# Design review: an antibody Fv against a Catenuloplanes anti-anti-sigma factor

The target is an anti-anti-sigma factor from Catenuloplanes, and the sequence used may be a single domain of it.

Target sequence: MKSEDGEGTIRLSISGDVDNDVAPALTDIIANAADQPGTGPIVVDLDRVSALTAAGIRALLEGRAAAERCDRPYRIVNVHDETAGHALRVSGLADIAEPVTVVHQRR

Starting Fv, heavy and light variable domains: VH: EVKLHQSGAELVNPGASVKISCKAPGYNILYLSIEWVKQRPGHGLEWIGEISPFFDLINYNEKFKDKATFTADTSSNTAYMQLSSLTSDDSAVYYCAKRVEYYWGQGTTVTVSS VL: DIELTQSPSSMYASLGERVTITCKASQDIKNWLNWFQQKPGKSPKTLIYHTNNLADGVPSRFSGSGSGQDYSLIISSLEFEDMGIYYCLQSNSYPFTFGGGTKLELK

The site centers on a target helix running from Ala25 to Asp35 and on the following loop, Gln36 to Thr39. It also takes in a strand carrying Leu12 and a patch around Arg69 and Cys70.

Binder residues are labeled heavy or light, and all others belong to the target. Numbering is sequential along each chain and follows no antibody scheme. Every structure and effect described here comes from computational prediction, not from measurement. Each variant is built on and compared with the baseline, the best design up to that point.

## Heavy CDR1 and CDR2 and the light-chain flanks

The first variant changes heavy Ser33, which hydrogen-bonds to Asn32 and Gln36, to Asn. For binding to the target, the substitution is predicted to be detrimental, and it is dropped. The variant cannot be placed reliably on the target, so its contacts are unknown. Asparagine is also polar, but it may be too long for the space that serine occupies.

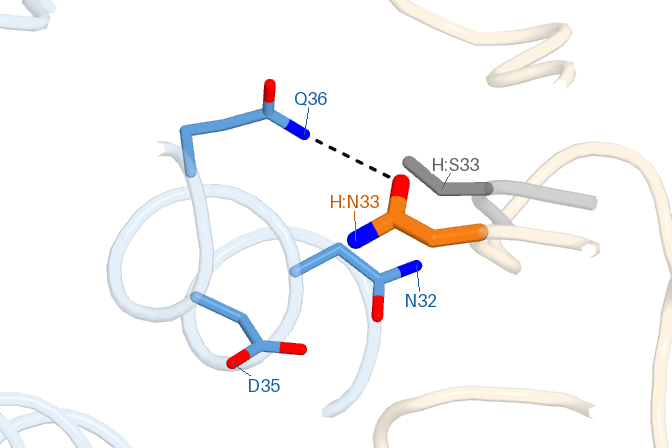
Heavy Ser33 to Asn, with the old side chain in gray, the new one in orange, and target Asn32, Asp35 and Gln36 in blue. Here and below, any dashes link polar atoms that lie close in one sampled model; some don't hold up in repeat predictions, and the text doesn't count them.

The next variant combines heavy Tyr27 to Trp with heavy Phe54 to Tyr. The original tyrosine only grazes Asp28, while the phenylalanine rests against Ile29. The pair is predicted to be favorable for binding and becomes the baseline. Heavy Trp27 remains marginal, but heavy Tyr54 keeps Ile29, leans on Met1 and hydrogen-bonds to the Met1 backbone. Neighboring heavy Phe55 also picks up Ile29. The added hydroxyl is a plausible source of the gain, although neither substitution is tested alone.

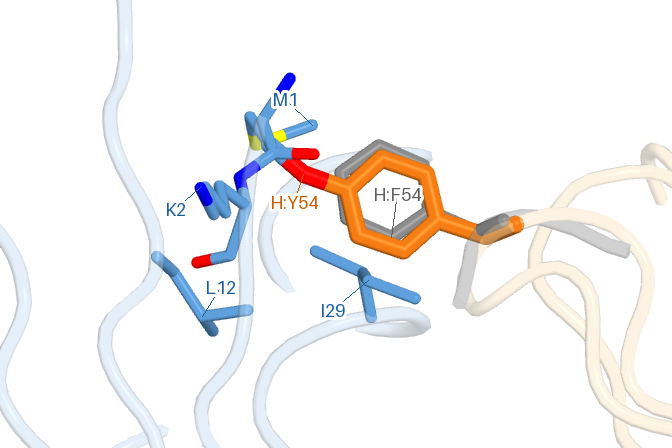
Heavy Phe54 to Tyr, with target Met1, Lys2, Leu12 and Ile29.

Heavy Tyr54 to Met is then paired with light Asn53 to Tyr. The former replaces the ring that meets Met1 and Ile29, and the latter an amide that lies against Arg69 and hydrogen-bonds to its backbone. With these substitutions, the binder is expected to hold the target far less firmly, so the baseline stands. No dependable bound arrangement emerges. A flexible methionine may be a poor replacement for the ring, but either change could be responsible.

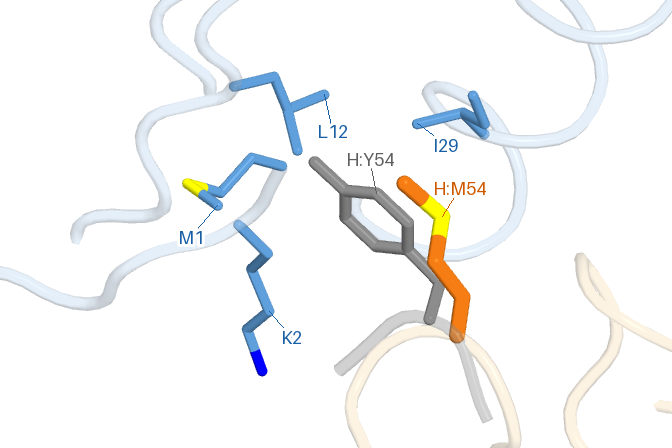
Heavy Tyr54 to Met, with target Met1, Lys2, Leu12 and Ile29.

Another variant makes heavy Leu32 to Ser and light Phe96 to Ser. The leucine scarcely reaches Asn32, whereas the phenylalanine sits against Pro37. The computed effect on binding is strongly unfavorable, and both are discarded. The complex is too uncertain to inspect. Trading large hydrophobic side chains for serine probably removes cover from the proline, and it may also weaken the support beneath the binder's own loops.

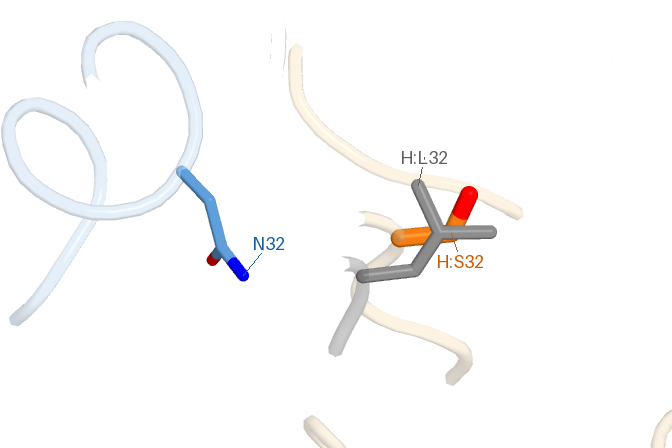
Heavy Leu32 to Ser, with target Asn32.

## The end of the helix at Asp35

One variant brings together heavy Tyr54 to Ile, heavy Arg99 to Asn and light Asn92 to Met. Heavy Arg99, in CDR3, lies along Asp35, forming a salt bridge with its side chain and a hydrogen bond to its backbone. Heavy Tyr54 meets Met1 and Ile29, and light Asn92 just brushes Pro37. For binding, this set is predicted to be highly detrimental, and it is not kept. No trustworthy placement is found. A short, neutral asparagine cannot replace the salt bridge, which is a likely cost, though the other changes may contribute.

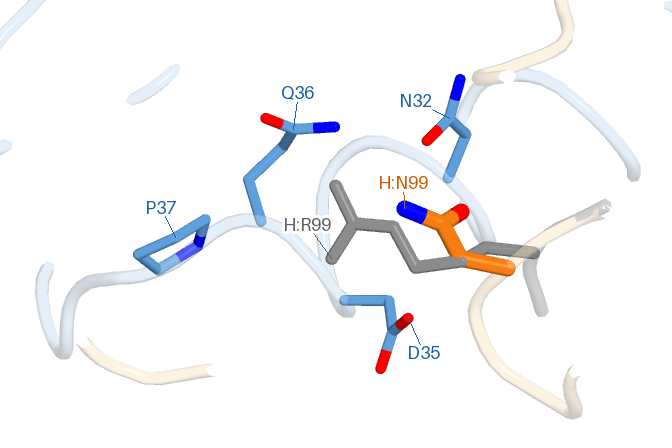
Heavy Arg99 to Asn, superimposed on the baseline pose, with target Asn32, Asp35, Gln36 and Pro37.

Heavy Arg99 to Gly comes with light Lys30 to Ala, removing the partner of Asp35 and a lysine that skims Thr39. The combination is modeled as very unfavorable for binding, leaving the baseline unchanged. Its contacts cannot be read with confidence. Because the lysine touches so little, suspicion falls on the lost arginine and on the flexibility that glycine adds to heavy CDR3.

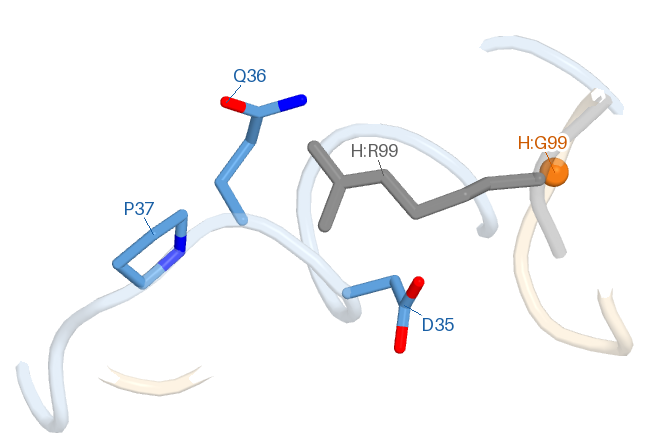
Heavy Arg99 to Gly, superimposed on the baseline pose, with target Asp35, Gln36 and Pro37.

Light Trp32 to Arg is tried alone, replacing a CDR1 ring that lies across Asp35, Gln36 and Cys70. With this substitution, the binder is predicted to hold the target more firmly, and the variant becomes the baseline. Light Arg32 hydrogen-bonds to the backbone of Ala34, Asp35, Gln36 and Gly38. Carbonyl oxygens at the C-terminal end of a helix often lack partners, so a positively charged donor probably suits this spot better than a broad ring. The gain comes despite the like charge of nearby Arg72.

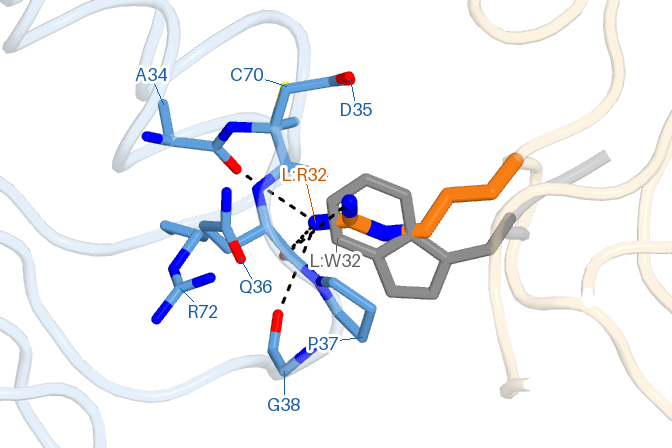
Light Trp32 to Arg, with target Ala34 through Gly38, Cys70 and Arg72.

## Light CDR2 and the Arg69 patch

Heavy Arg99 to His is combined with light His50 to Met. The arginine pairs with Asp35, while the histidine contacts Arg69 and Cys70 and hydrogen-bonds to the Arg69 backbone. The predicted effect on binding is strongly unfavorable, and neither is retained. The binding geometry is unresolved. Histidine is shorter than arginine and mostly uncharged, and the methionine side chain cannot donate a hydrogen bond, so both positions may lose polar contacts.

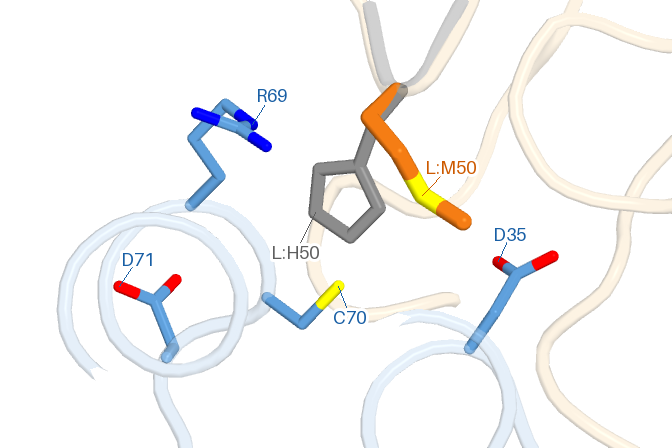
Light His50 to Met, with target Asp35, Arg69, Cys70 and Asp71.

Light Asn53 to Tyr now appears by itself, at a position that rests against Arg69. For binding to the target, it is computed to be about neutral, and the baseline keeps asparagine. The tyrosine lies against the same Arg69, and heavy Arg99 adds contact with Asp35 to no clear benefit. This tolerance suggests that heavy Tyr54 to Met was the damaging half of the earlier pair, although the baseline has since changed.

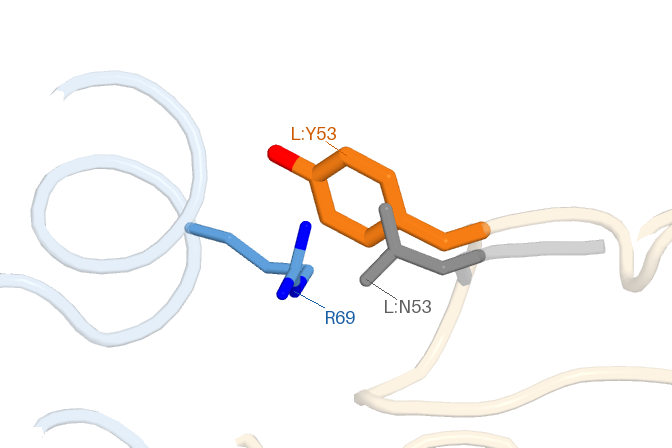
Light Asn53 to Tyr, with target Arg69.

## The Ile29 face and the Gln36–Pro37 loop

The next variant carries heavy Tyr54 to Phe, heavy Arg99 to Lys and light Lys30 to Arg. In this baseline, the tyrosine covers Met1, Leu12 and Ile29 without its earlier hydrogen bond. The arginine pairs with Asp35, and the lysine hardly meets Thr39. The set is predicted to be very unfavorable for binding and is rejected. No reliable complex is obtained, even though every charge is preserved. Asp35 may need the reach and forked hydrogen bonding of arginine, but that change is not isolated.

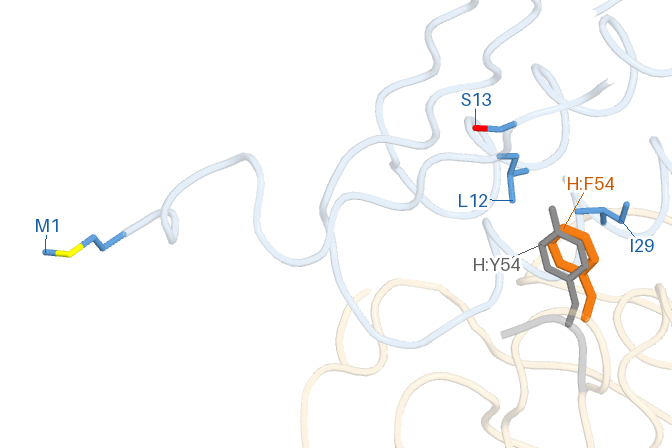
Heavy Tyr54 to Phe, with target Met1, Leu12, Ser13 and Ile29.

Light Tyr94 to Ile alters a CDR3 residue that sits against Pro37. With isoleucine, the binder is expected to hold the target less firmly, so tyrosine stays. Light Ile94 makes no consistent contact with the target. Proline stacks well on aromatic faces, and a shorter, branched side chain apparently cannot supply that surface, despite being hydrophobic.

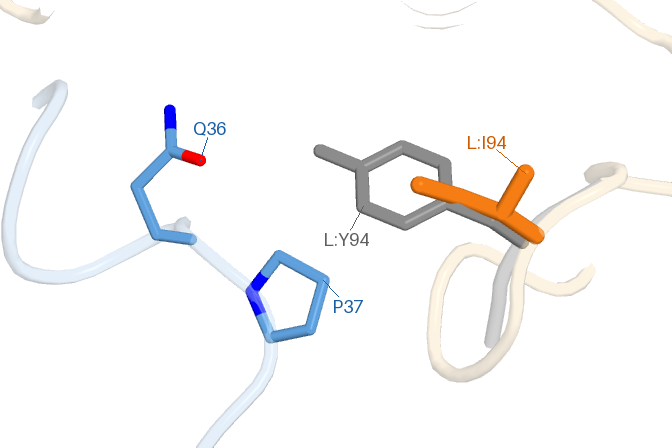
Light Tyr94 to Ile, with target Gln36 and Pro37.

Heavy Asn28 to Pro accompanies heavy Tyr54 to Phe. The asparagine has no lasting target contact, while the tyrosine spans Met1, Leu12 and Ile29. The modeled effect on binding is unfavorable, and the baseline stands. Heavy Phe54 keeps only Ile29, and both heavy Ser33 and heavy Phe55 lose Gln36. New packing elsewhere, against Asn32, Asp35 and Thr39, does not compensate. The result fits a preference for the longer reach of tyrosine, though proline could also be reshaping heavy CDR1.

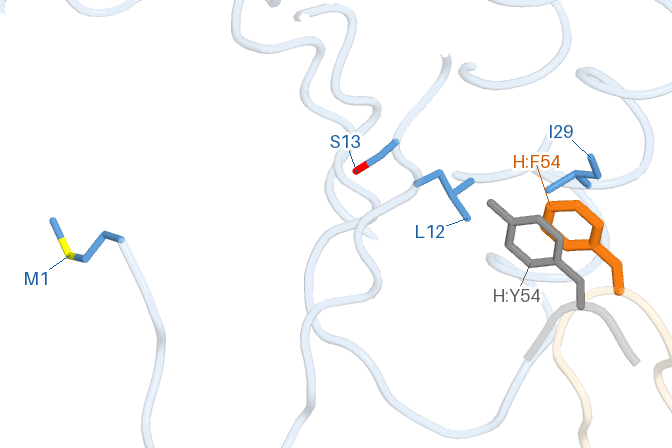
Heavy Tyr54 to Phe, shown near target Met1, Leu12, Ser13 and Ile29.

Heavy Tyr31 to His is paired with heavy Ser52 to Ala. The tyrosine lies over Ala25 and Ile29, with its backbone hydrogen-bonded to Asn32, and the serine is in faint contact with Gln36. For binding, the pair is predicted to be detrimental, and it is dropped. Heavy His31 keeps the packing but loses the backbone bond, and heavy Ala52 has no stable contact. Heavy Ser33 gives up its bonds to Asn32 and Gln36, heavy Phe55 trades Gln36 for Lys2, and light His50 gains Asp35. Disruption of the polar contacts around heavy Ser33 is the likely cost, whichever substitution causes it.

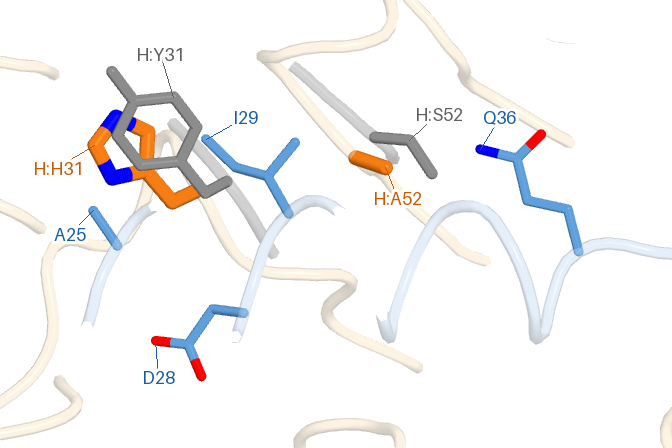
Heavy Tyr31 to His and heavy Ser52 to Ala, with target Ala25, Asp28, Ile29 and Gln36.

Heavy Leu32 to Tyr and heavy Tyr54 to Arg replace a glancing contact with Asn32 and the ring over Met1, Leu12 and Ile29. Together they are computed to be very unfavorable for binding, and neither is kept. Heavy Tyr32 reaches Asp28 and hydrogen-bonds to it, and heavy Arg99 adds packing against Asp35. However, heavy Arg54 retains only Ile29, heavy Phe55 loses Ile29, and heavy Tyr31 loses its bond to Asn32. A charged group probably suits this hydrophobic patch poorly, and the bulkier heavy Tyr32 may displace its neighbor.

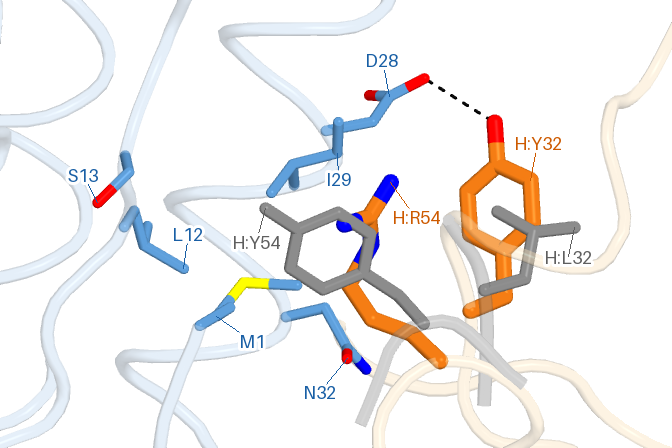
Heavy Tyr54 to Arg and heavy Leu32 to Tyr, with target Met1, Leu12, Asp28, Ile29 and Asn32.

## Around Asp28, Asn32 and Gln36

Heavy Ser33 to Phe, heavy Tyr54 to Phe and heavy Arg99 to Lys are made together. They alter, respectively, the partners of Asn32 and Gln36, of the Ile29 patch, and of Asp35. With them, the binder is predicted to hold the target far less firmly, and the baseline is unchanged. The variant finds no well-defined position on the target. Phenylalanine cannot make the hydrogen bonds of serine and may crowd the helix, but the other two changes also occur in an earlier variant that fares very poorly.

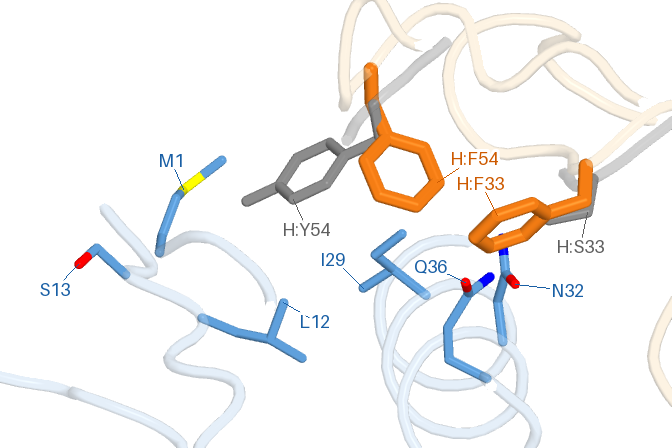
Heavy Tyr54 to Phe and heavy Ser33 to Phe, superimposed on the baseline pose, with target Met1, Leu12, Ile29, Asn32 and Gln36.

Another variant combines heavy Trp27 to Lys, heavy Leu57 to Gln and light Tyr94 to Trp. The two heavy residues only brush Asp28 and Gln36, respectively, and the light tyrosine rests against Pro37. The predicted effect on binding is favorable, and all three enter the baseline. Heavy Lys27 forms a salt bridge with Asp28, heavy Gln57 hydrogen-bonds to Gln36, and light Trp94 keeps an aromatic face on Pro37. Heavy Leu32 also meets Asp28, while heavy Arg99 loses its bond to the Asp35 backbone but keeps the salt bridge. Giving polar target residues complementary partners plausibly helps, though the credit cannot be divided.

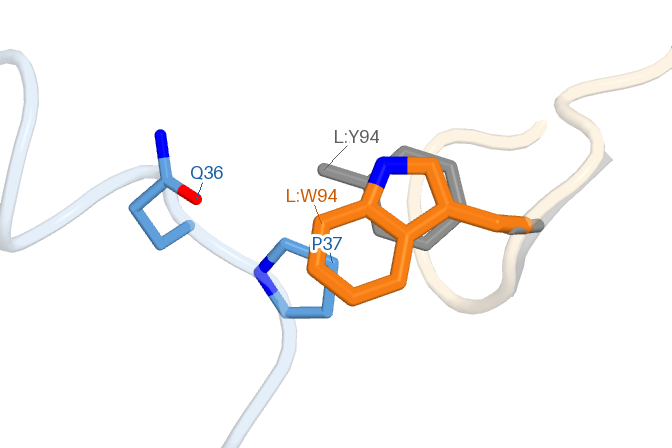
Light Tyr94 to Trp, with target Gln36 and Pro37.

Heavy Ser33 to Tyr with heavy Arg99 to Ile changes the residue bonded to Asn32 and Gln36 and the one paired with Asp35. For binding to the target, this is modeled as highly detrimental, and it is not adopted. Heavy Tyr33 presses against Asn32 and Gln36 but hydrogen-bonds to Lys2 instead, and heavy Ile99 has no persistent contact. Heavy Tyr54 loses Leu12, and heavy Phe55 and heavy Gln57 both lose Gln36. The ring may wedge the surfaces apart, compounding the loss of the salt bridge.

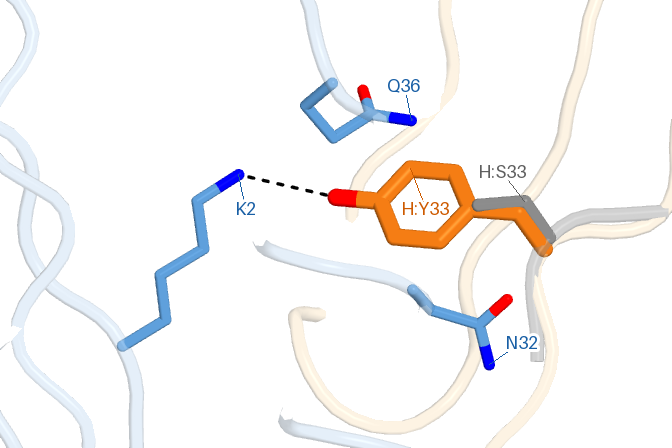
Heavy Ser33 to Tyr, with target Lys2, Asn32 and Gln36.

## The whole interface

The best design differs from the start by heavy Tyr27 to Lys, heavy Phe54 to Tyr, heavy Leu57 to Gln, light Trp32 to Arg and light Tyr94 to Trp. Its predicted binding is far better than that of the starting Fv, and its interface is modeled with confidence.

Final sequence: VH: EVKLHQSGAELVNPGASVKISCKAPGKNILYLSIEWVKQRPGHGLEWIGEISPYFDQINYNEKFKDKATFTADTSSNTAYMQLSSLTSDDSAVYYCAKRVEYYWGQGTTVTVSS VL: DIELTQSPSSMYASLGERVTITCKASQDIKNRLNWFQQKPGKSPKTLIYHTNNLADGVPSRFSGSGSGQDYSLIISSLEFEDMGIYYCLQSNSWPFTFGGGTKLELK

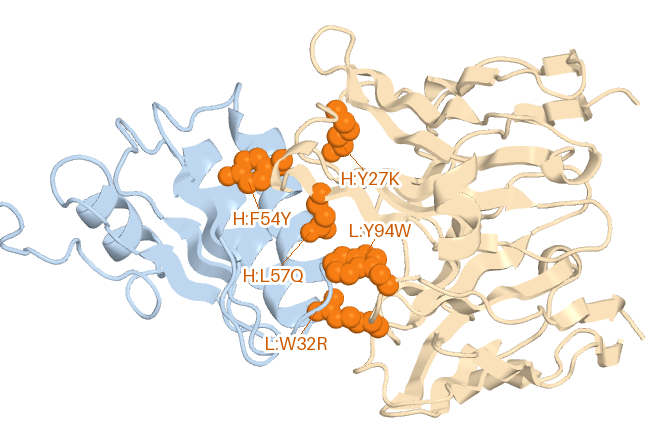
The final complex, with the target in pale blue, the binder in pale orange, and side chains that differ from the start as orange spheres.

At the end of the target helix, the predictions favor two arginines: light Arg32 for the backbone carbonyls and heavy Arg99 for Asp35. The first is supported by a single substitution. The second is never changed alone, but every variant lacking it fares far worse, including those with lysine.

On the nonpolar surfaces, they favor aromatic rings: heavy Tyr31 over Ala25 and Ile29, heavy Tyr54 and the unvaried heavy Phe55 over Leu12 and Ile29, and light Phe96 with tyrosine or tryptophan at light position 94 against Pro37. For the polar residues, they favor a small hydrogen-bonding heavy Ser33 at Asn32 and Gln36 and, on shared evidence, heavy Gln57 at Gln36 and heavy Lys27 at Asp28. Light position 53 accepts either asparagine or tyrosine.

The predictions argue against enlarging heavy Ser33, replacing heavy Arg99 or heavy Tyr54, and removing the rings around Pro37. Among these warnings, only heavy Ser33 to Asn and light Tyr94 to Ile are isolated, and the rest are inferred from combined substitutions.